# Designing a minibinder against MraZ

How do you cover a surface where oily and aromatic side chains lie among charged groups and backbone atoms? Burying the former is usually favorable, but polar groups need new partners when they lose water. That is the problem at this site on the transcriptional regulator MraZ from Candidatus Paceibacterota.

Target sequence: MFIGKYYYTLESKGRVSLPKVFRTHQKNWVITRGLDGAIFLFPETIYQLEVEKLSQLSSHKRIVRDAVRLLSNDAVNLTPDKLGRISIPDYLIATAGLSKNLVIVGSLSKVEIWDRDKYHTYMETLVVAAETTVEQLPGQV

Starting minibinder, 92 residues: DDDDLTFVGFKSAGLIVVITLRDKDGNKYEIFLIVVDAKDGKVKVDVIIAKYKPGAKKPSKVTKETITISQEEFQSLPFLLFALDLYVKAQQ

A model of the two together, with the target as the first chain:
Amino acid sequence: MFIGKYYYTLESKGRVSLPKVFRTHQKNWVITRGLDGAIFLFPETIYQLEVEKLSQLSSHKRIVRDAVRLLSNDAVNLTPDKLGRISIPDYLIATAGLSKNLVIVGSLSKVEIWDRDKYHTYMETLVVAAETTVEQLPGQV
Amino acid sequence: DDDDLTFVGFKSAGLIVVITLRDKDGNKYEIFLIVVDAKDGKVKVDVIIAKYKPGAKKPSKVTKETITISQEEFQSLPFLLFALDLYVKAQQ
């Protein structure tokens, strides 16, 4: 289970430290594009299980095939180096719009990598919207 | 058509997921899924649903429920939303 926010810089050759708490008992990872500017980083076993679940769904075969292709075609297996760093592929750096400052966020079964400024703008939007919506519930005090 | 809800898209960051739907009348629905506790292979999720009339900046109706689901059920959600978002984009 991955929880918490960790702030790092993007280093040469697309390298970034992965928090030690996330690397404990997690050797093999899969990195792939997410949506909304995120990069998704999964433990390999979790990635394989989720892709297998999608492949077993038959109600919309074309949708399943396209999803599996996207998750597989853009995905790269990686293992942190001896310093605990991962190398983010250049095409993912470009897709996510990563600059120097990154945030690495736990999202329960996966880890997310974001450009720091984009994440805070985006997260502020989501948090403010959620808080404002809750304030409009009847009986809220 | 019964409700006739159309998936518009989703946003996620960390422990927050937001799903946007529209109905046939142009009302927008934002569904916030917010993990507020995670323990023993389960997650407690606040589910907030806000309905917006077409063009409105403020919701006309808001509901909130807290549910407990397995971590496995919740962790499958990003893959399902990703597949659904791909499908919707392919129709454009």
């Amino acid at each position: 289970m991955f929880i918490g926010k960790y702030y790092y810089t993007l280093e040469s050759k697309g390298r970034v430290s992965l928090p030690k708490v996330f690397r404990t008992h997690q050797k093999n990872w899969v990195i792939t594009r997410g949506l909304d500017g995120a990069i998704f980083l999964f433990p390999e076993t979790i990635y394989q299980l989720e892709v297998e679940k999608l492949s077993q769904l038959s109600s919309h075969k074309r949708i399943v095939r396209d999803a599996v292709r996207l998750l597989s075609n853009d995905a790269v297996n990686l293992t942190p180096d001896k310093l605990g760093r991962i190398s983010i592929p250049d095409y993912l750096i470009a897709t996510a719009g990563l600059s120097k400052n990154l945030v690495i966020v736990g999202s329960l079964s996966k880890v997310e990598i974001w450009d720091r400024d984009k994440y805070h703008t985006y997260m502020e939007t989501l948090v403010v919207a959620a808080e404002t919506t809750v304030e409009q519930l009847p009986g809220q005090v | 058509d019964d409700d006739d809800l159309t998936f518009v898209g989703f946003k996620s960051a960390g422990l927050i997921v937001v799903i946007t739907l529209r109905d046939k009348d142009g009302n927008k629905y934002e569904i916030f899924l917010i993990v507020v506790d995670a323990k023993d292979g389960k997650v407690k999720v606040d589910v907030i649903i806000a309905k917006y009339k077409p063009g409105a900046k403020k919701p006309s109706k808001v509901t909130k429920e807290t549910i407990t689901i397995s971590q496995e059920e919740f962790q499958s959600l990003p893959f399902l939303l990703f597949a659904l978002d791909l499908y919707v984009k392919a129709q454009q």

Every structure here is a prediction, and every outcome is computed from the modelled interface rather than measured. Each round makes one replacement in the binder and compares it with the parent, the best design so far.

## 1. A13D

Binder A13, on the first strand, nestles against target W114, Y119, Y122 and M123. What does A13D do?

The design ranks far lower, and alanine stays. No reliable pose emerges, probably because burying a charge among these hydrophobic side chains is costly.

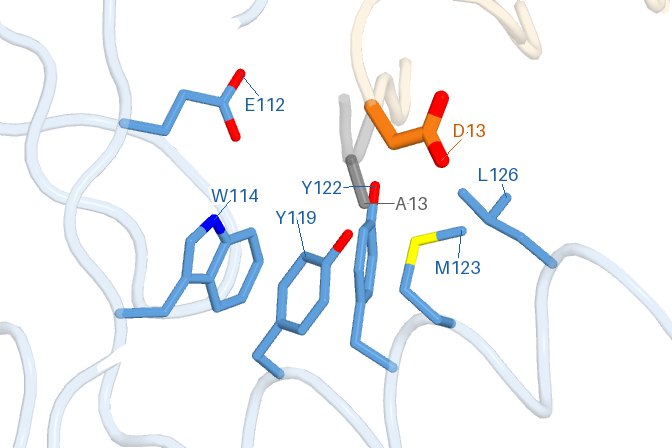
A13D is shown with the old side chain gray, the new one orange, and target residues including W114, Y119, Y122 and M123 blue. In every panel, a dashed line is a polar contact in that particular model; some don't hold up in repeat predictions, and the text doesn't count them.

## 2. F82Y

On the binder's helix, F82 touches target L35, L70 and L71. What happens when F82Y adds a hydroxyl?

Predicted binding is far better, and this becomes the parent. The tyrosine hydrogen-bonds to the backbone of target R33 and rests against G34, L35 and L71. Its longer reach plausibly lets it engage the target strand while keeping hydrophobic contact.

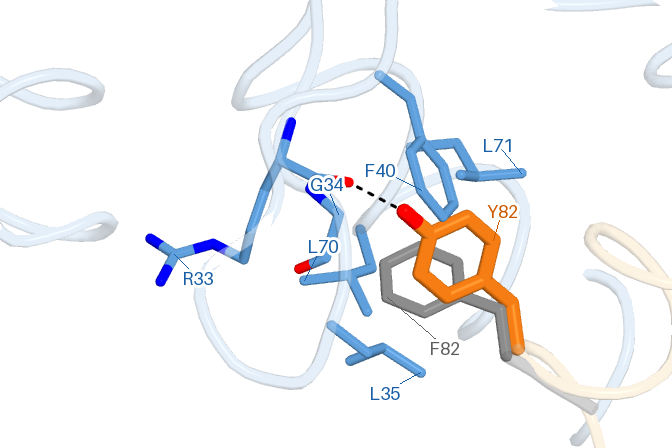
F82Y appears beside target R33, G34, L35 and L71.

## 3. K64R

Binder K64, on the fifth strand, leans on target L137. Does K64R matter?

The ranking hardly moves, so lysine remains. Arginine touches the same leucine, apparently doing the same job.

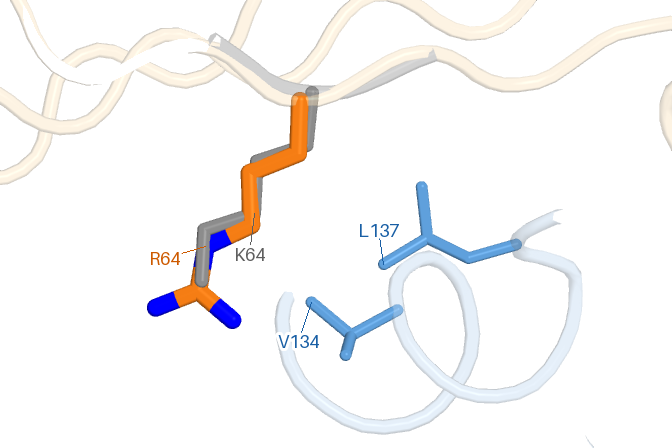
K64R is drawn with target V134 and L137.

## 4. Y82W

Binder Y82 bonds to the target's R33 backbone and contacts G34, L35 and L71. How does Y82W compare?

The two rank about equally, and the parent keeps tyrosine. Tryptophan lacks the hydrogen bond but spreads over target T32, R33, L35, F40 and L71, so broader packing may compensate.

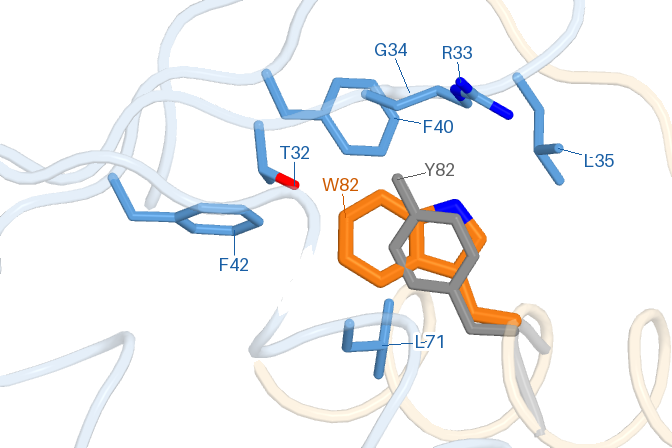
Y82W sits among target T32, R33, L35, F40 and L71.

## 5. D85W

D85, on the binder's helix, only grazes target L35. What follows from D85W?

By the model, binding is far less likely, and the replacement is dropped. Tryptophan finds no lasting partner, and binder S12, A38 and Q75 each lose a contact. Its bulk may shift how the binder sits.

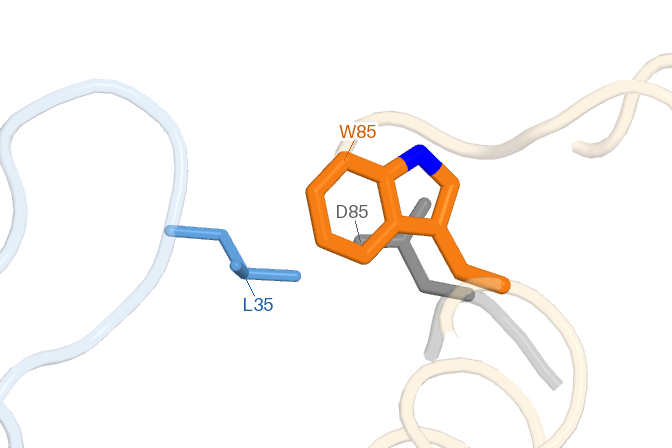
D85W is shown with target L35.

## 6. L15Q

In a binder loop, L15 lies against target S107 and L108. How does L15Q fare?

It ranks lower, leaving leucine in place. Glutamine merely brushes target I3 and L108, suggesting that a polar amide substitutes poorly for leucine's packing.

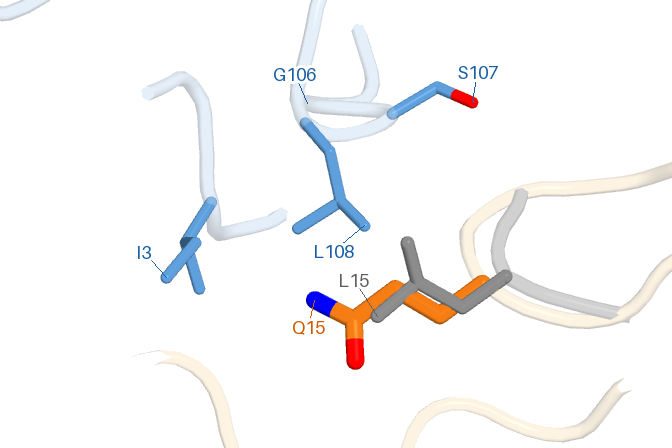
L15Q appears with target I3, S107 and L108.

## 7. S76I

S76, on the binder's helix, hydrogen-bonds to target E50 and K53. What would you expect of S76I?

The design is predicted to bind far worse, so serine stays. Isoleucine touches target K53 but can form neither bond, which probably leaves two charged groups poorly satisfied.

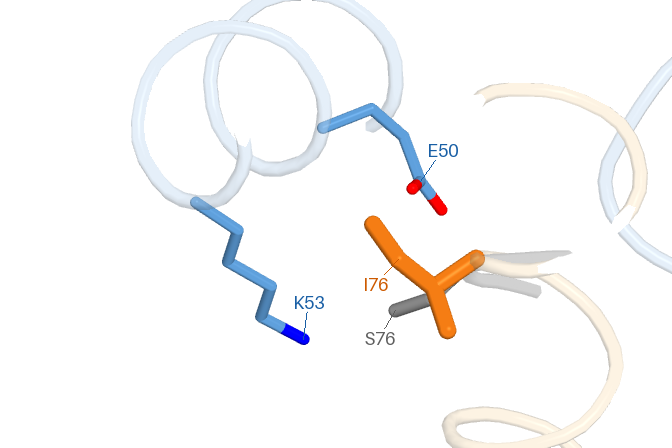
S76I is drawn beside target E50 and K53.

## 8. P78E

Binder P78, also in the helix, rests against target K110. What does P78E bring?

This design ranks higher and becomes the parent. Glutamate forms a salt bridge with target K110, while binder F79 adds contacts with target V51 and L54, and binder Y82 with target F42. Charge pairing is a likely cause, though removing proline may also let the helix settle.

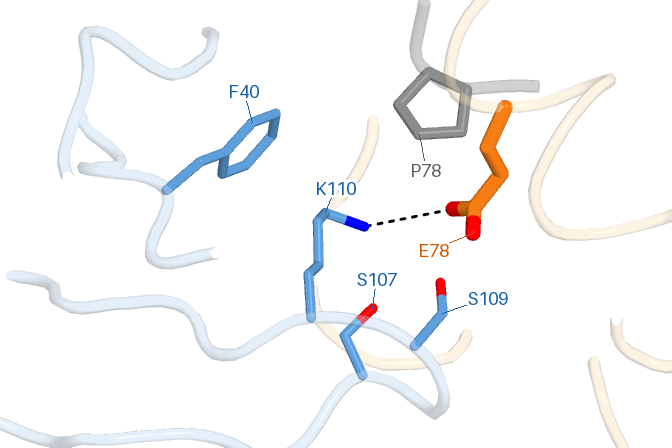
P78E appears near target S109 and K110.

## 9. K11E

On the first strand, binder K11 touches target Y122. What if K11E reverses its charge?

Predicted binding is essentially unchanged, and lysine is retained. Glutamate hydrogen-bonds to target Y122 but approaches the negative target D36, so attraction and repulsion may cancel.

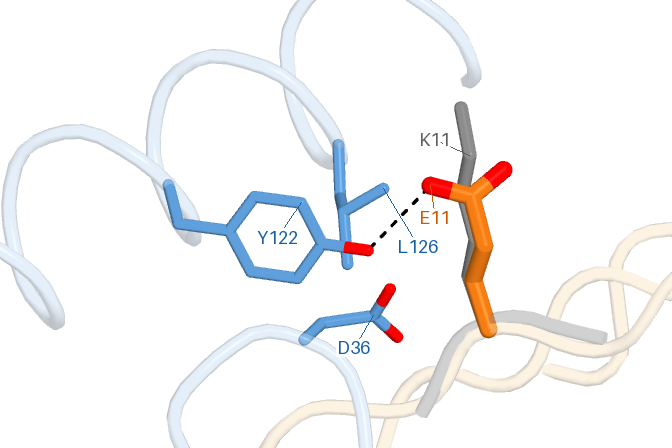
K11E is shown with target D36 and Y122.

## 10. A13L

Binder A13 now contacts target W114 and Y122. How does the larger hydrophobic side chain of A13L do?

It ranks far below the parent and is discarded. Leucine additionally reaches target Y119, M123 and L126, yet binder I16 loses target M123 and binder V62 loses target T133. Taken with A13D, this suggests room for only a small side chain.

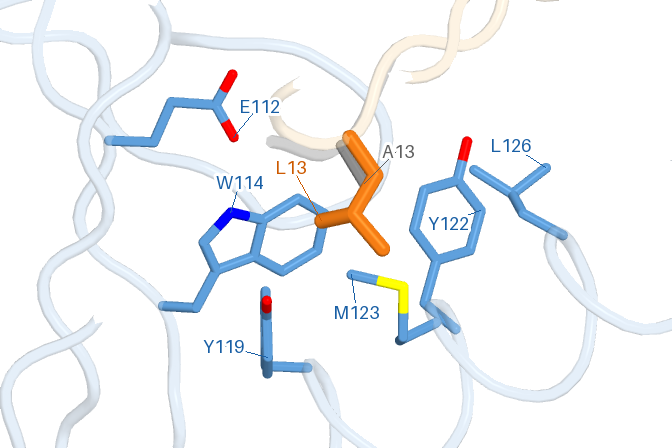
A13L sits among target W114, Y119, Y122, M123 and L126.

## 11. L15A

Binder L15 still meets target S107 and L108. What comes of shortening it with L15A?

The model makes binding less likely, so the parent stands. Alanine holds no consistent contact. As with glutamine, the missing ingredient seems to be a sizeable nonpolar surface.

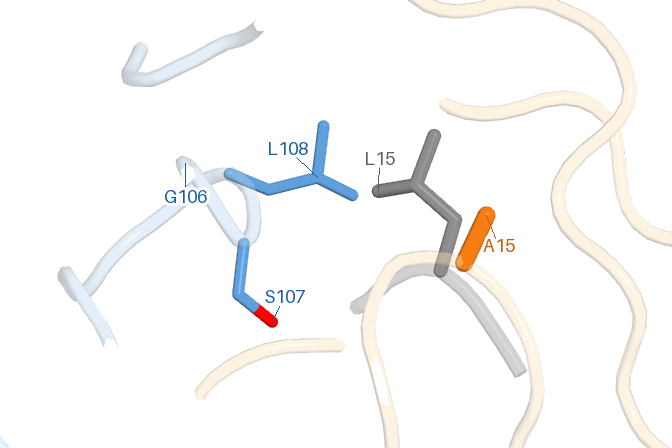
L15A is drawn with target G106, S107 and L108.

## 12. Y82L

Besides bonding to the target's R33 backbone, binder Y82 now touches target G34, L35, F40, F42 and L71. Where does Y82L land?

It ranks lower, and tyrosine stays. Leucine keeps most of the packing but loses the bond and target F42. Across the residues tried here, a large aromatic that reaches target R33 appears to fit best.

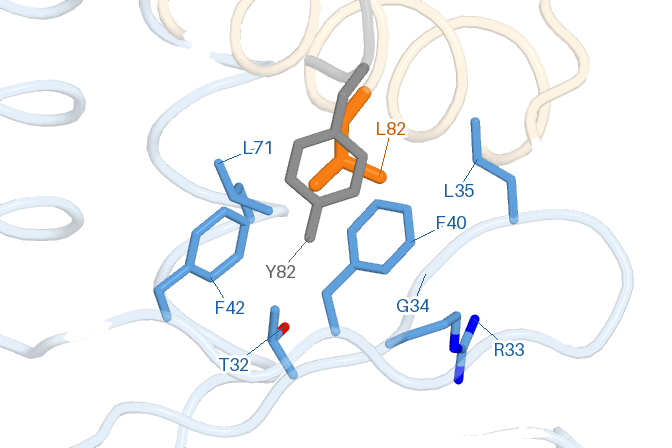
Y82L appears among target R33, L35, F40, F42 and L71.

## 13. F79Q

F79, on the binder's helix, is surrounded by target F42, Y47, E50, V51, L54 and L71. What is the effect of F79Q?

Predicted binding is far worse, and phenylalanine is kept. Glutamine retains only target E50 and L54, presumably leaving a largely hydrophobic pocket underfilled.

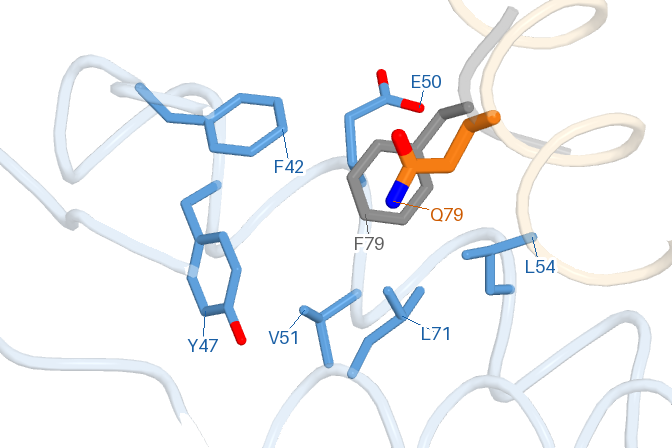
F79Q is shown with target F42, Y47, E50, V51, L54 and L71.

## 14. K89R

Late in the binder's helix, K89 makes faint contact with target D36. Does K89R change things?

It ranks roughly level with the parent and is not adopted. Arginine gains a salt bridge to target D36 and touches L35; the contacts do not explain why this brings no benefit.

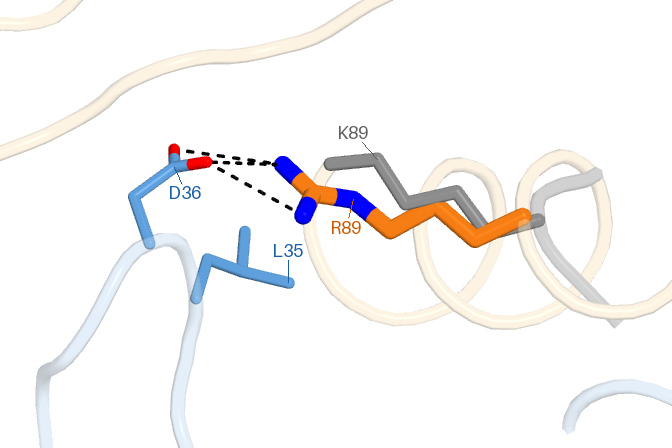
K89R appears beside target L35 and D36.

## 15. V62A

On the fifth strand, binder V62 meets target T133, Q136 and L137. What happens with V62A?

By the model, binding is about as likely as before, and valine remains. Alanine touches only target Q136, so valine's other contacts seem to contribute little.

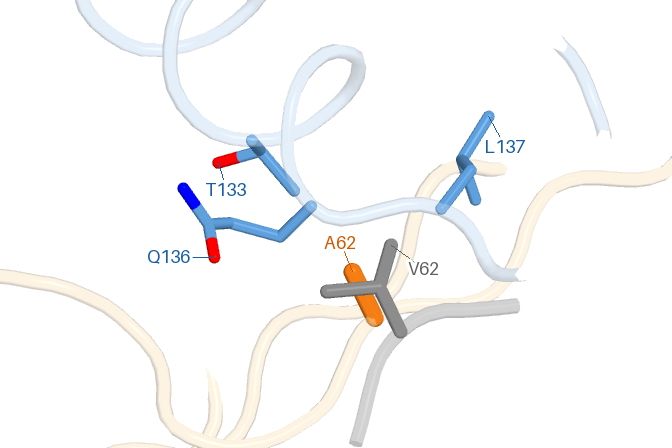
V62A is drawn with target T133, Q136 and L137.

## 16. V62L

And if V62L instead enlarges that binder valine beside target T133, Q136 and L137?

The design ranks lower and is set aside. Leucine keeps target Q136 and L137, but both it and binder I48 lose target T133. Since alanine is tolerated, extra bulk disturbing nearby packing is the likelier cause.

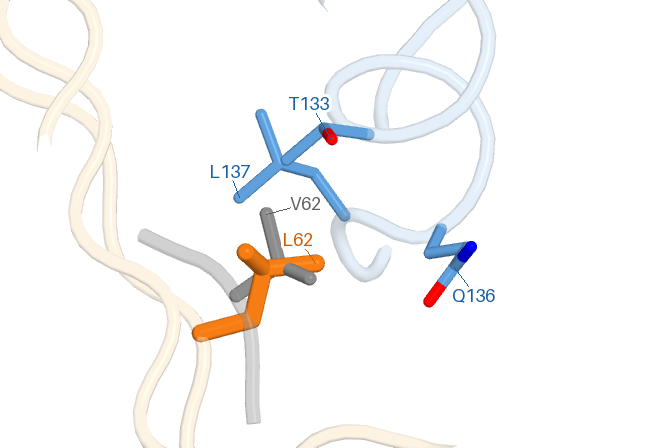
V62L is shown with target T133, Q136 and L137.

## 17. V17F

Binder V17, on the second strand, has no regular contact with the target. What does V17F do?

The design is predicted to bind better, and the replacement is kept. Phenylalanine only skims target S107 and K110, but binder S12 gains hydrogen bonds to target K110 and E112. The benefit may be indirect, through repositioning of the neighboring strand.

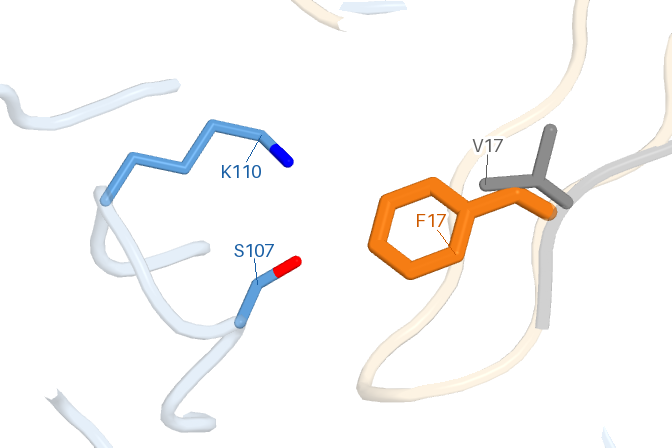
V17F appears with target S107 and K110.

## What this target wants

The best design overall carries F82Y, P78E and V17F. It ranks far above the start, and its interface is predicted with confidence.

Final sequence: DDDDLTFVGFKSAGLIFVITLRDKDGNKYEIFLIVVDAKDGKVKVDVIIAKYKPGAKKPSKVTKETITISQEEFQSLEFLLYALDLYVKAQQ

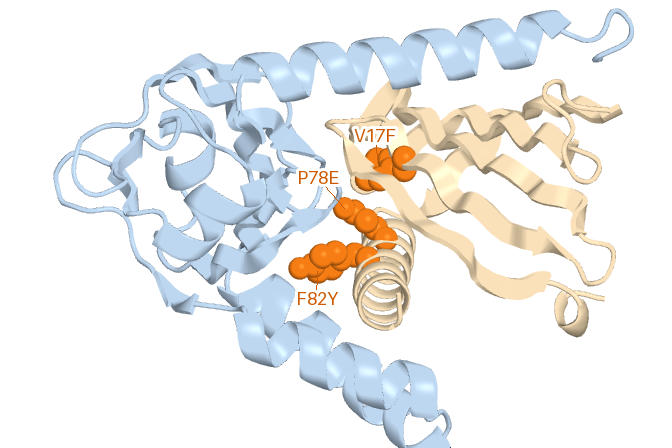
The final complex shows the target in pale blue, the binder in pale orange, and side chains that differ from the start as orange spheres.

The predictions favor a binder helix with aromatic anchors: phenylalanine at 79 in the pocket around target F42, V51 and L71, and tyrosine or tryptophan at 82 reaching target R33. Beside these, they favor polar partners for charged groups, with serine at 76 facing target E50 and K53, and glutamate at 78 facing target K110.

On the binder's strands and loop, they favor a small alanine at 13 against target W114 and Y122, leucine at 15 against target L108, and phenylalanine at 17. Binder positions 11, 64 and 89 tolerate the charged alternatives tried.

By the model, the things to avoid in the binder are charge or bulk at 13, a shorter or polar side chain at 15, leucine at 62 or 82, a hydrophobic residue at 76, a polar one at 79, and tryptophan at 85.